Q: The target is the N-terminal domain of a bacteriophage P22-type tailspike, from an uncultured Caudovirales phage: MSALSVEPPYPAFADADGQPLEDGYIWIGTVNLNPITNPIVAYWDDALTITAVQPIRTSGGYPVYQGTPSRIYTNSDYSIQVQNKNATVVYTSLNGNAFPGSAGNLFANATGTGTQTVFSVAFVPSLIYINGVYQNQNTYTLAGGNVTFSQAPPFNSIIEFVF

The starting design is an 81-residue minibinder: DEIDEEQFKILVRNAVIMWLQSEGYKNKSEEELLKIAEELVKAVLSDKEIKKRAKEIVEEYGIAGSIEALKKLFSEWFKNQ

Computed backbone of the complex, before any changes:
């Protein structure tokens, strides 16, 4: 018997600054196509009976149906675009199944100095890339809110922490 | 610049819905909002001047850049009707 995990009841979306996405827009479309011009039917219920009007709005980071935080359902793979209240893109995916859900903070970036090995992180990263190159997990350690690389990332490299 | 007519209609509909949502149509069910949106979309697509202006916006800004501009255009047009 496996342990039961405690999961949030509704997906939460964040803006580009990691704050709850307020008055955002969520567009759901055909996988591999722009969801704004290629919408699919999304639903508010798991029985797929209550269709959702798109764009789906957010409040306090949650998709909202009739003023209430709600979960979005589809009967297929999908593309997704998330925008802030000014219609600026926060997140997009041609296949929404590509990543585990997170509160809209898909990554954090840092810049390599060529000498610095210790980098502060707000959450434990699941994956780390340097200049797009996946870092084997035995090349760094995680402790006390820090990632410590066994070798300093190169000067001006882009370090991407995926949460 | 060469958005097809079907995608253009979708963008118009999206912008109208966004405008209705922003105007505090909070007391409307989603079904009622869609009914109003369909009427407004029909009006936009039937008027030569506003339709031309909307197409110019889409050609200038593309799909991702045009939604906010279309919402503003339609907001001004609907307020003057």
């Amino acid at each position: 018997m496996s342990a039961l995990s405690v999961e949030p009841p509704y997906p939460a979306f964040a803006d580009a600054d990691g704050q709850p996405l307020e008055d955002g827009y969520i567009w759901i479309g055909t996988v591999n196509l722009n969801p704004i011009t290629n919408p699919i039917v999304a639903y508010w219920d798991d029985a797929l009976t209550i269709t959702a009007v798109q764009p789906i709005r957010t409040s306090g980071g949650y998709p909202v149906y009739q003023g209430t935080p709600s979960r979005i359902y589809t009967n297929s793979d999908y593309s997704i675009q998330v925008q802030n209240k000014n219609a600026t893109v926060v997140y997009t995916s041609l296949n929404g199944n590509a990543f585990p859900g997170s509160a809209g903070n898909l990554f954090a970036n840092a810049t390599g100095t060529g000498t610095q090995t210790v980098f502060s992180v707000a959450f434990v990263p699941s994956l780390i890339y340097i200049n797009g190159v996946y870092q084997n997990q035995n090349t760094y350690t995680l402790a006390g809110g820090n990632v410590t690389f066994s070798q300093a990332p190169p000067f001006n490299s882009i370090i991407e922490f995926v949460f | 610049d060469e958005i097809d007519e079907e995608q253009f209609k979708i963008l118009v509909r999206n912008a109208v819905i966004m405008w209705l949502q922003s105007e505090g149509y909070k007391n409307k069910s989603e079904e009622e909002l869609l009914k109003i949106a369909e009427e407004l979309v029909k009006a936009v697509l039937s008027d030569k001047e506003i339709k031309k202006r909307a197409k110019e916006i889409v050609e200038e800004y593309g799909i991702a850049g045009s939604i906010e501009a279309l919402k503003k255009l339609f907001s001004e047009w609907f307020k003057n009707q």

Where does it sit?

A: Every structure and outcome here reflects a computed view of the interface, not a laboratory measurement. The binder's helix 1 lies across the target's Y25, W27, I36, T37, P39, V53, P55 and R57. Helix 2 meets target W44, V53 and Y65, and helix 4 rests on target I36 and T37. Each round starts from the working design, the best so far.

Q: Suppose I63V is present in helix 4. Does that make a poorer binder?

A: No, a better one is predicted, and I63V is kept. Valine touches target T37 as isoleucine does, while binder I67 gains contact with target W27, and binder E68 with target A87. The smaller side chain may let the helix settle closer.

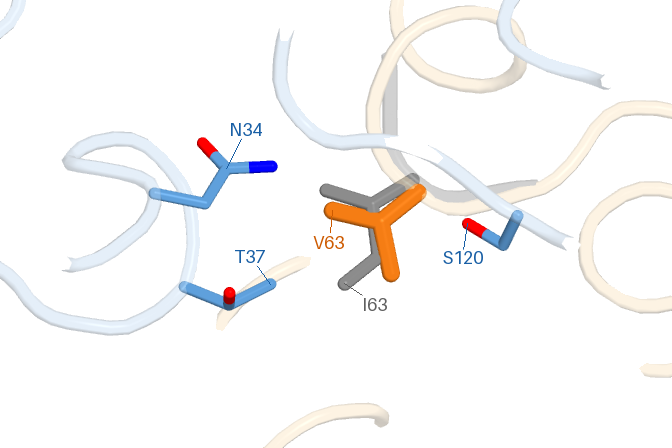
I63V near target N34, T37 and S120, with the old binder laid onto the new pose, the old side chain gray, the new one orange and target residues blue. The close-ups each come from a single predicted structure, whose polar contacts are dashed; the text goes by what most predictions agree on, which may be fewer bonds.

Q: Does Q7M, in helix 1, make the association less stable?

A: Yes, far less stable in the prediction. Glutamine rests against target T37, but with methionine the binder cannot be placed reliably. A polar side chain may suit this polar loop better.

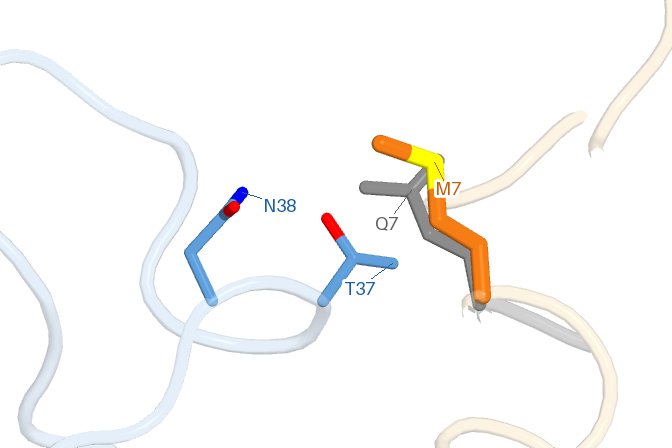
Q7M beside target T37 and N38.

Q: Does E30Y, in helix 2, do anything to binding at all?

A: Yes, it greatly weakens predicted binding. Glutamate hydrogen-bonds to the target's W44 and V53 backbone and lies against its V53 and Y65. Tyrosine leaves the binder's placement uncertain, perhaps because a bulky, neutral ring substitutes poorly for an acid.

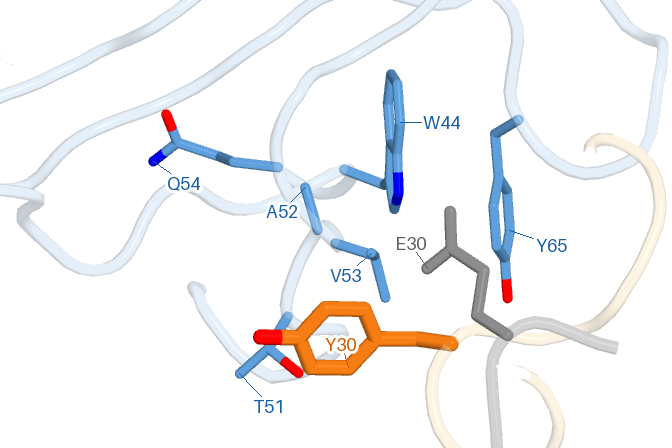
E30Y laid onto the earlier design's pose, with target W44, V53 and Y65.

Q: How does E30D stack up against the working design?

A: Roughly level on predicted binding, so glutamate stays. Aspartate still touches target V53 but loses both hydrogen bonds and the contact with target Y65, while binder I67 picks up target I36. Those bonds seem dispensable, at least when the negative charge remains.

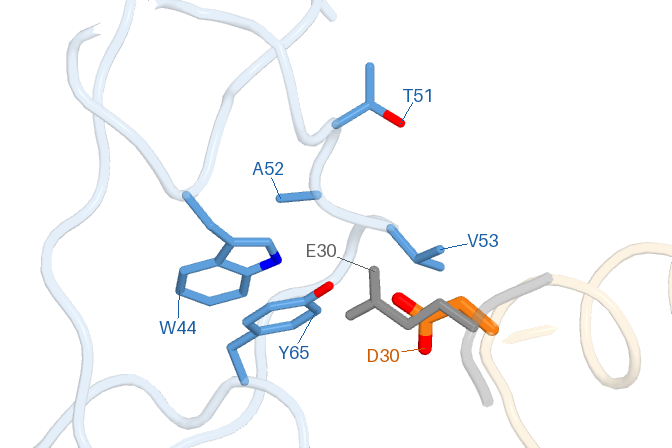
E30D with target W44, V53 and Y65.

Q: Suppose helix 3 carries Y61S. Is the binder poorer?

A: No, it is predicted to be about as good, and tyrosine stays. Neither residue holds a lasting contact with the target, which may explain why removing the ring matters little.

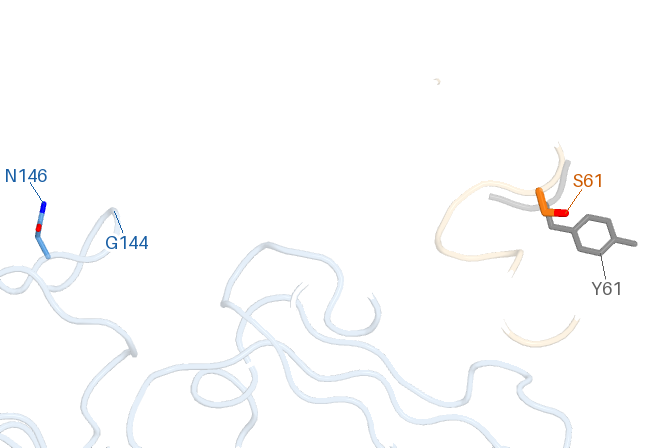
Y61S with target G144 and N146.

Q: Does L33E, in helix 2, destabilize the association?

A: Yes, the modelled association is far less stable. Both residues only graze target V53, but binder Q7 loses target T37 and binder M18 loses target P55. Leucine may support the helix arrangement in a way that a charged residue cannot.

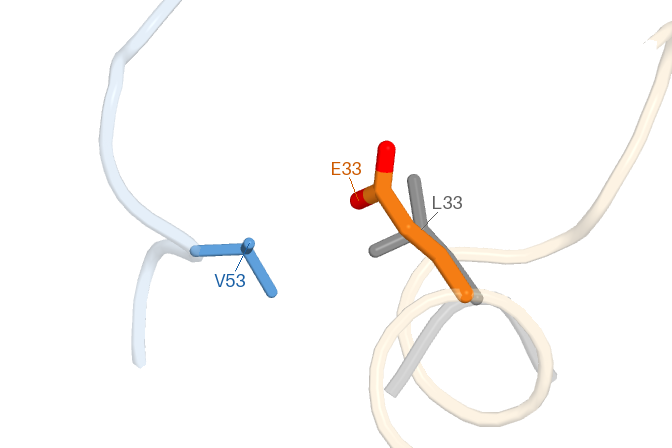
L33E beside target V53.

Q: Does I10Y, in helix 1, affect binding?

A: Yes, it is predicted to weaken it severely. Isoleucine fits against target T37 and P39, whereas tyrosine yields no dependable bound arrangement. The ring may be too large for that spot.

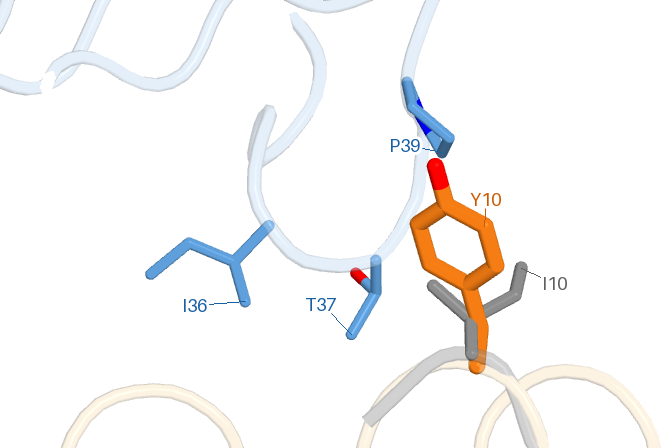
I10Y with target I36, T37 and P39.

Q: How does E68M, in helix 4, compare with the working design?

A: It comes out ahead on predicted binding and is carried forward. Both side chains touch target A87, whose methyl group plausibly prefers methionine to a charge. Elsewhere, binder Q21 gains a hydrogen bond to target R57, and binder I17 loses target P55.

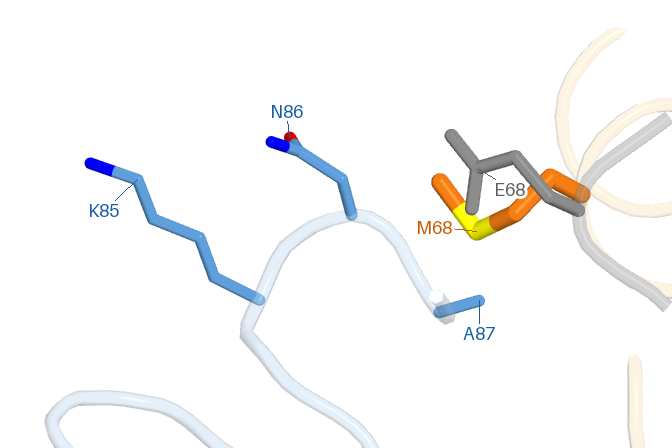
E68M beside target K85, N86 and A87.

Q: Suppose D1S is present at the N-terminus. Does the binder become poorer?

A: Yes, a poorer binder is predicted. Neither residue steadily touches the target. Binder M68 gains target N86, and binder Q21 loses its hydrogen bond to target R57, but the contacts don't explain how the terminus causes this.

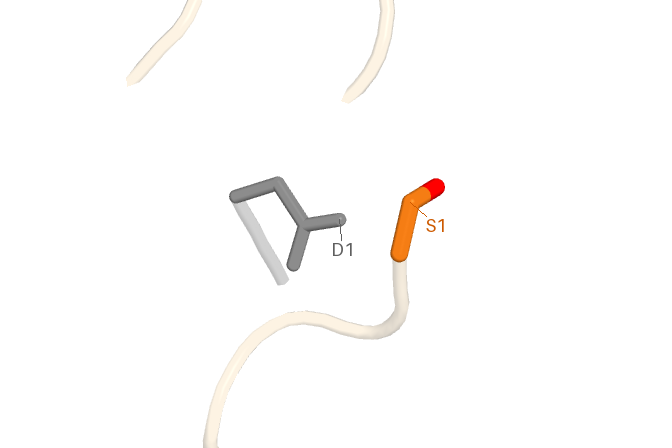
D1S, with the old binder laid onto the new pose and no target residue close enough to draw.

Q: Does I17V, in helix 1, make the association less stable?

A: No, computed stability is about the same, so isoleucine stays. It rests on target V53, while the shorter valine only brushes target V53, Q54 and P55. A new hydrogen bond from binder R13 to the target's Q54 backbone may compensate.

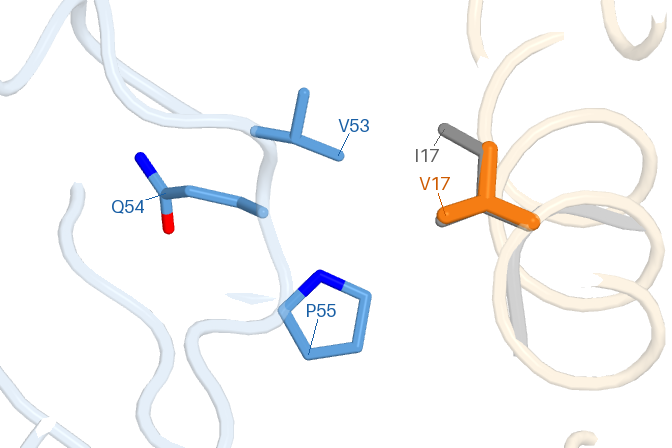
I17V with target V53, Q54 and P55.

Q: Does L45F, in helix 2, do anything to binding?

A: Not really. It is predicted to be neutral and is not adopted. Neither side chain consistently reaches the target, and the binder seems to tolerate either hydrophobic residue.

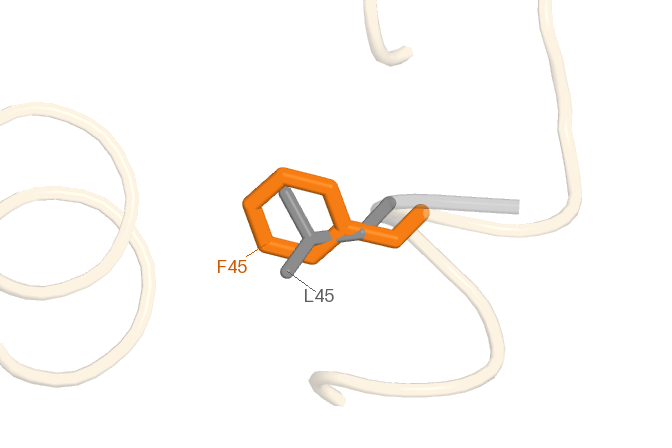
L45F, with no target residue close enough to draw.

Q: Where does E30T stand against the working design?

A: Far behind on predicted binding. The binder sits differently, with threonine against target Y25 and glutamate's contacts to target W44, V53 and Y65 gone. Since aspartate is tolerated and both neutral replacements fare badly, the charge may be what matters, though no salt bridge appears here.

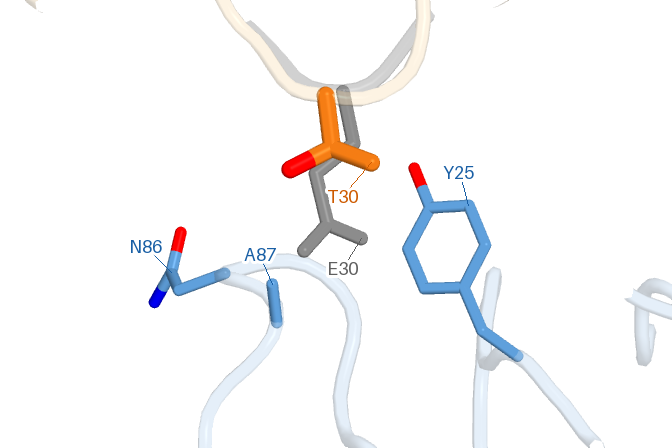
E30T with target Y25, N86 and A87, the old binder laid onto the new pose.

Q: Suppose helix 1 has N14Q. Is that a poorer binder?

A: Yes, much poorer in the prediction. Glutamine keeps asparagine's contact with target W27 and its hydrogen bond to the target's I36 backbone, and adds packing there. However, binder I17 loses target V53, binder Q21 its hydrogen bond to target R57, and binder K26 its salt bridge with target D23. The extra methylene may nudge the rest of the helix away.

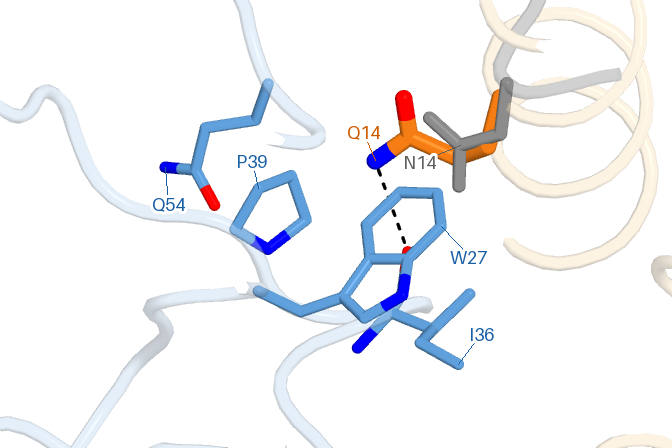
N14Q among target W27, I36, P39 and Q54.

Q: Does A64N, in helix 4, loosen the association?

A: No, the predicted association becomes more stable, and A64N joins the working design. Alanine has no steady partner, whereas asparagine hydrogen-bonds to target N34 and Q81. Amides both donate and accept hydrogen bonds, which probably makes them a good match. Binder Q7 also gains a hydrogen bond to target N38, and binder V63 reaches target I36.

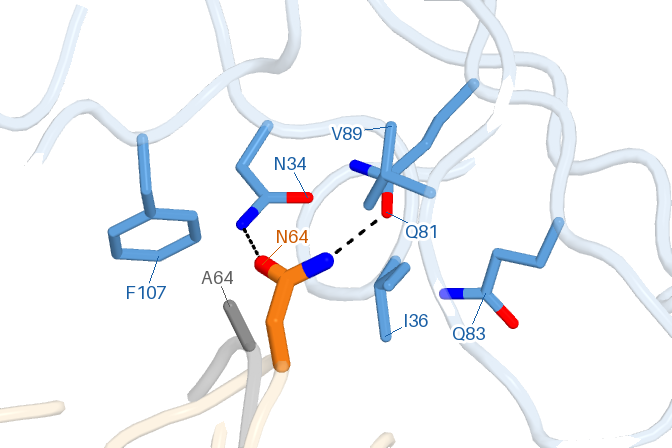
A64N with target N34, I36, Q81 and Q83, the old binder laid onto the new pose.

Q: Does V63K, next door, change binding at all?

A: Yes, it weakens modelled binding. Lysine keeps valine's contact with target T37 but not I36. The hydrogen bonds from binder Q7 to target N38 and binder N64 to target Q81 also disappear. A compact, nonpolar side chain seems to fit this loop better.

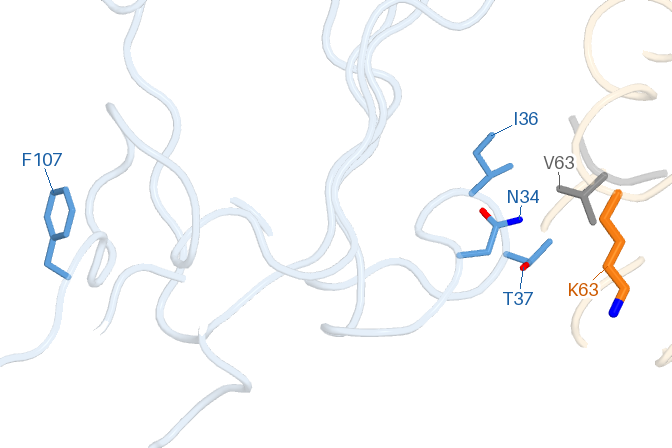
V63K beside target N34, I36 and T37.

Q: How does E2L measure up to the working design?

A: Roughly level in the prediction, so it is left out. In this N-terminal loop, neither glutamate nor leucine keeps hold of the target.

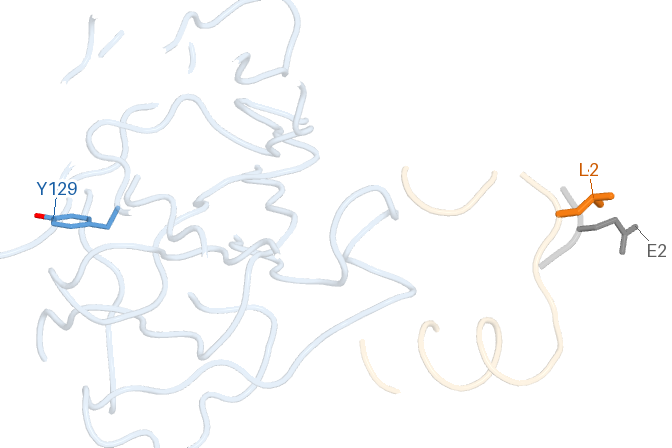
E2L with target Y129.

Q: Suppose D1S, I17V and I67L are present together. Does the binder get poorer?

A: No, it is predicted to get better, and all three are kept. In helix 4, isoleucine only skims target W27, while leucine nestles against target W27 and I36. Binder S1 has no steady partner, and V17 again loosens contact with target V53. Binder R13 gains its hydrogen bond to the target's Q54 backbone, while binder Q7 loses its bond to target N38. Leucine's hydrophobic fit is a plausible contributor, but no round isolates it, so the gain belongs to the combination.

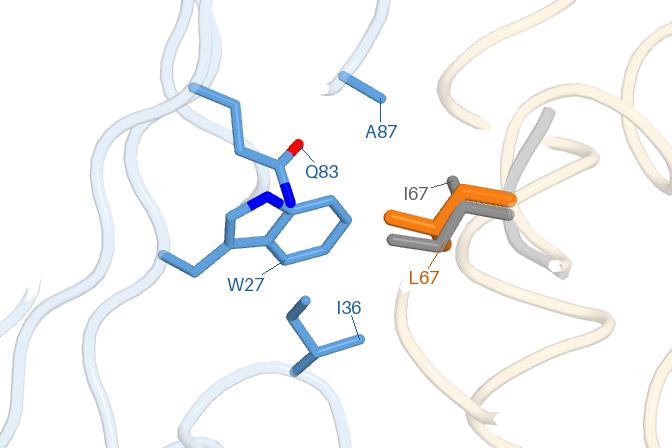
I67L with target W27, I36, Q83 and A87.

Q: Which design is best overall?

A: That one, carrying D1S, I17V, I63V, A64N, I67L and E68M. It is predicted to bind far better than the start, with a confidently modelled interface.

Its sequence is: SEIDEEQFKILVRNAVVMWLQSEGYKNKSEEELLKIAEELVKAVLSDKEIKKRAKEIVEEYGVNGSLMALKKLFSEWFKNQ

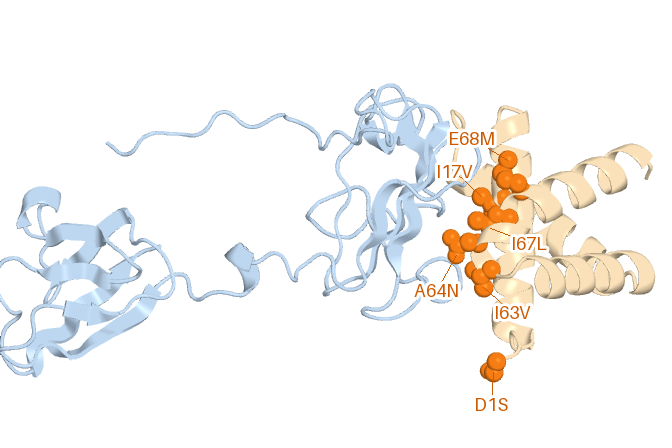
The final complex, with the target pale blue, the binder pale orange and side chains that differ from the start as orange spheres.

Q: What does this target want from a binder?

A: In helix 1, the predictions favor polar Q7 and aliphatic I10 and L11 around target T37, and the short amide of N14 at target W27 and I36. Binder M18 covers target Y25, W27 and P55, while binder R13 and Q21 supply hydrogen bonds along the target's Q54 to R57 stretch. Binder K26 pairs with target D23. In helix 2, they favor an acid at position 30 and leucine at 33, with L34 alongside on target V53.

In helix 4, they favor compact valine at 63, an amide at 64 for target N34 and Q81, and hydrophobic side chains at 67, against target W27 and I36, and at 68, against target N86 and A87.

They disfavor methionine at binder position 7, tyrosine at 10, a longer amide at 14, tyrosine or threonine at 30, glutamate at 33 and lysine at 63.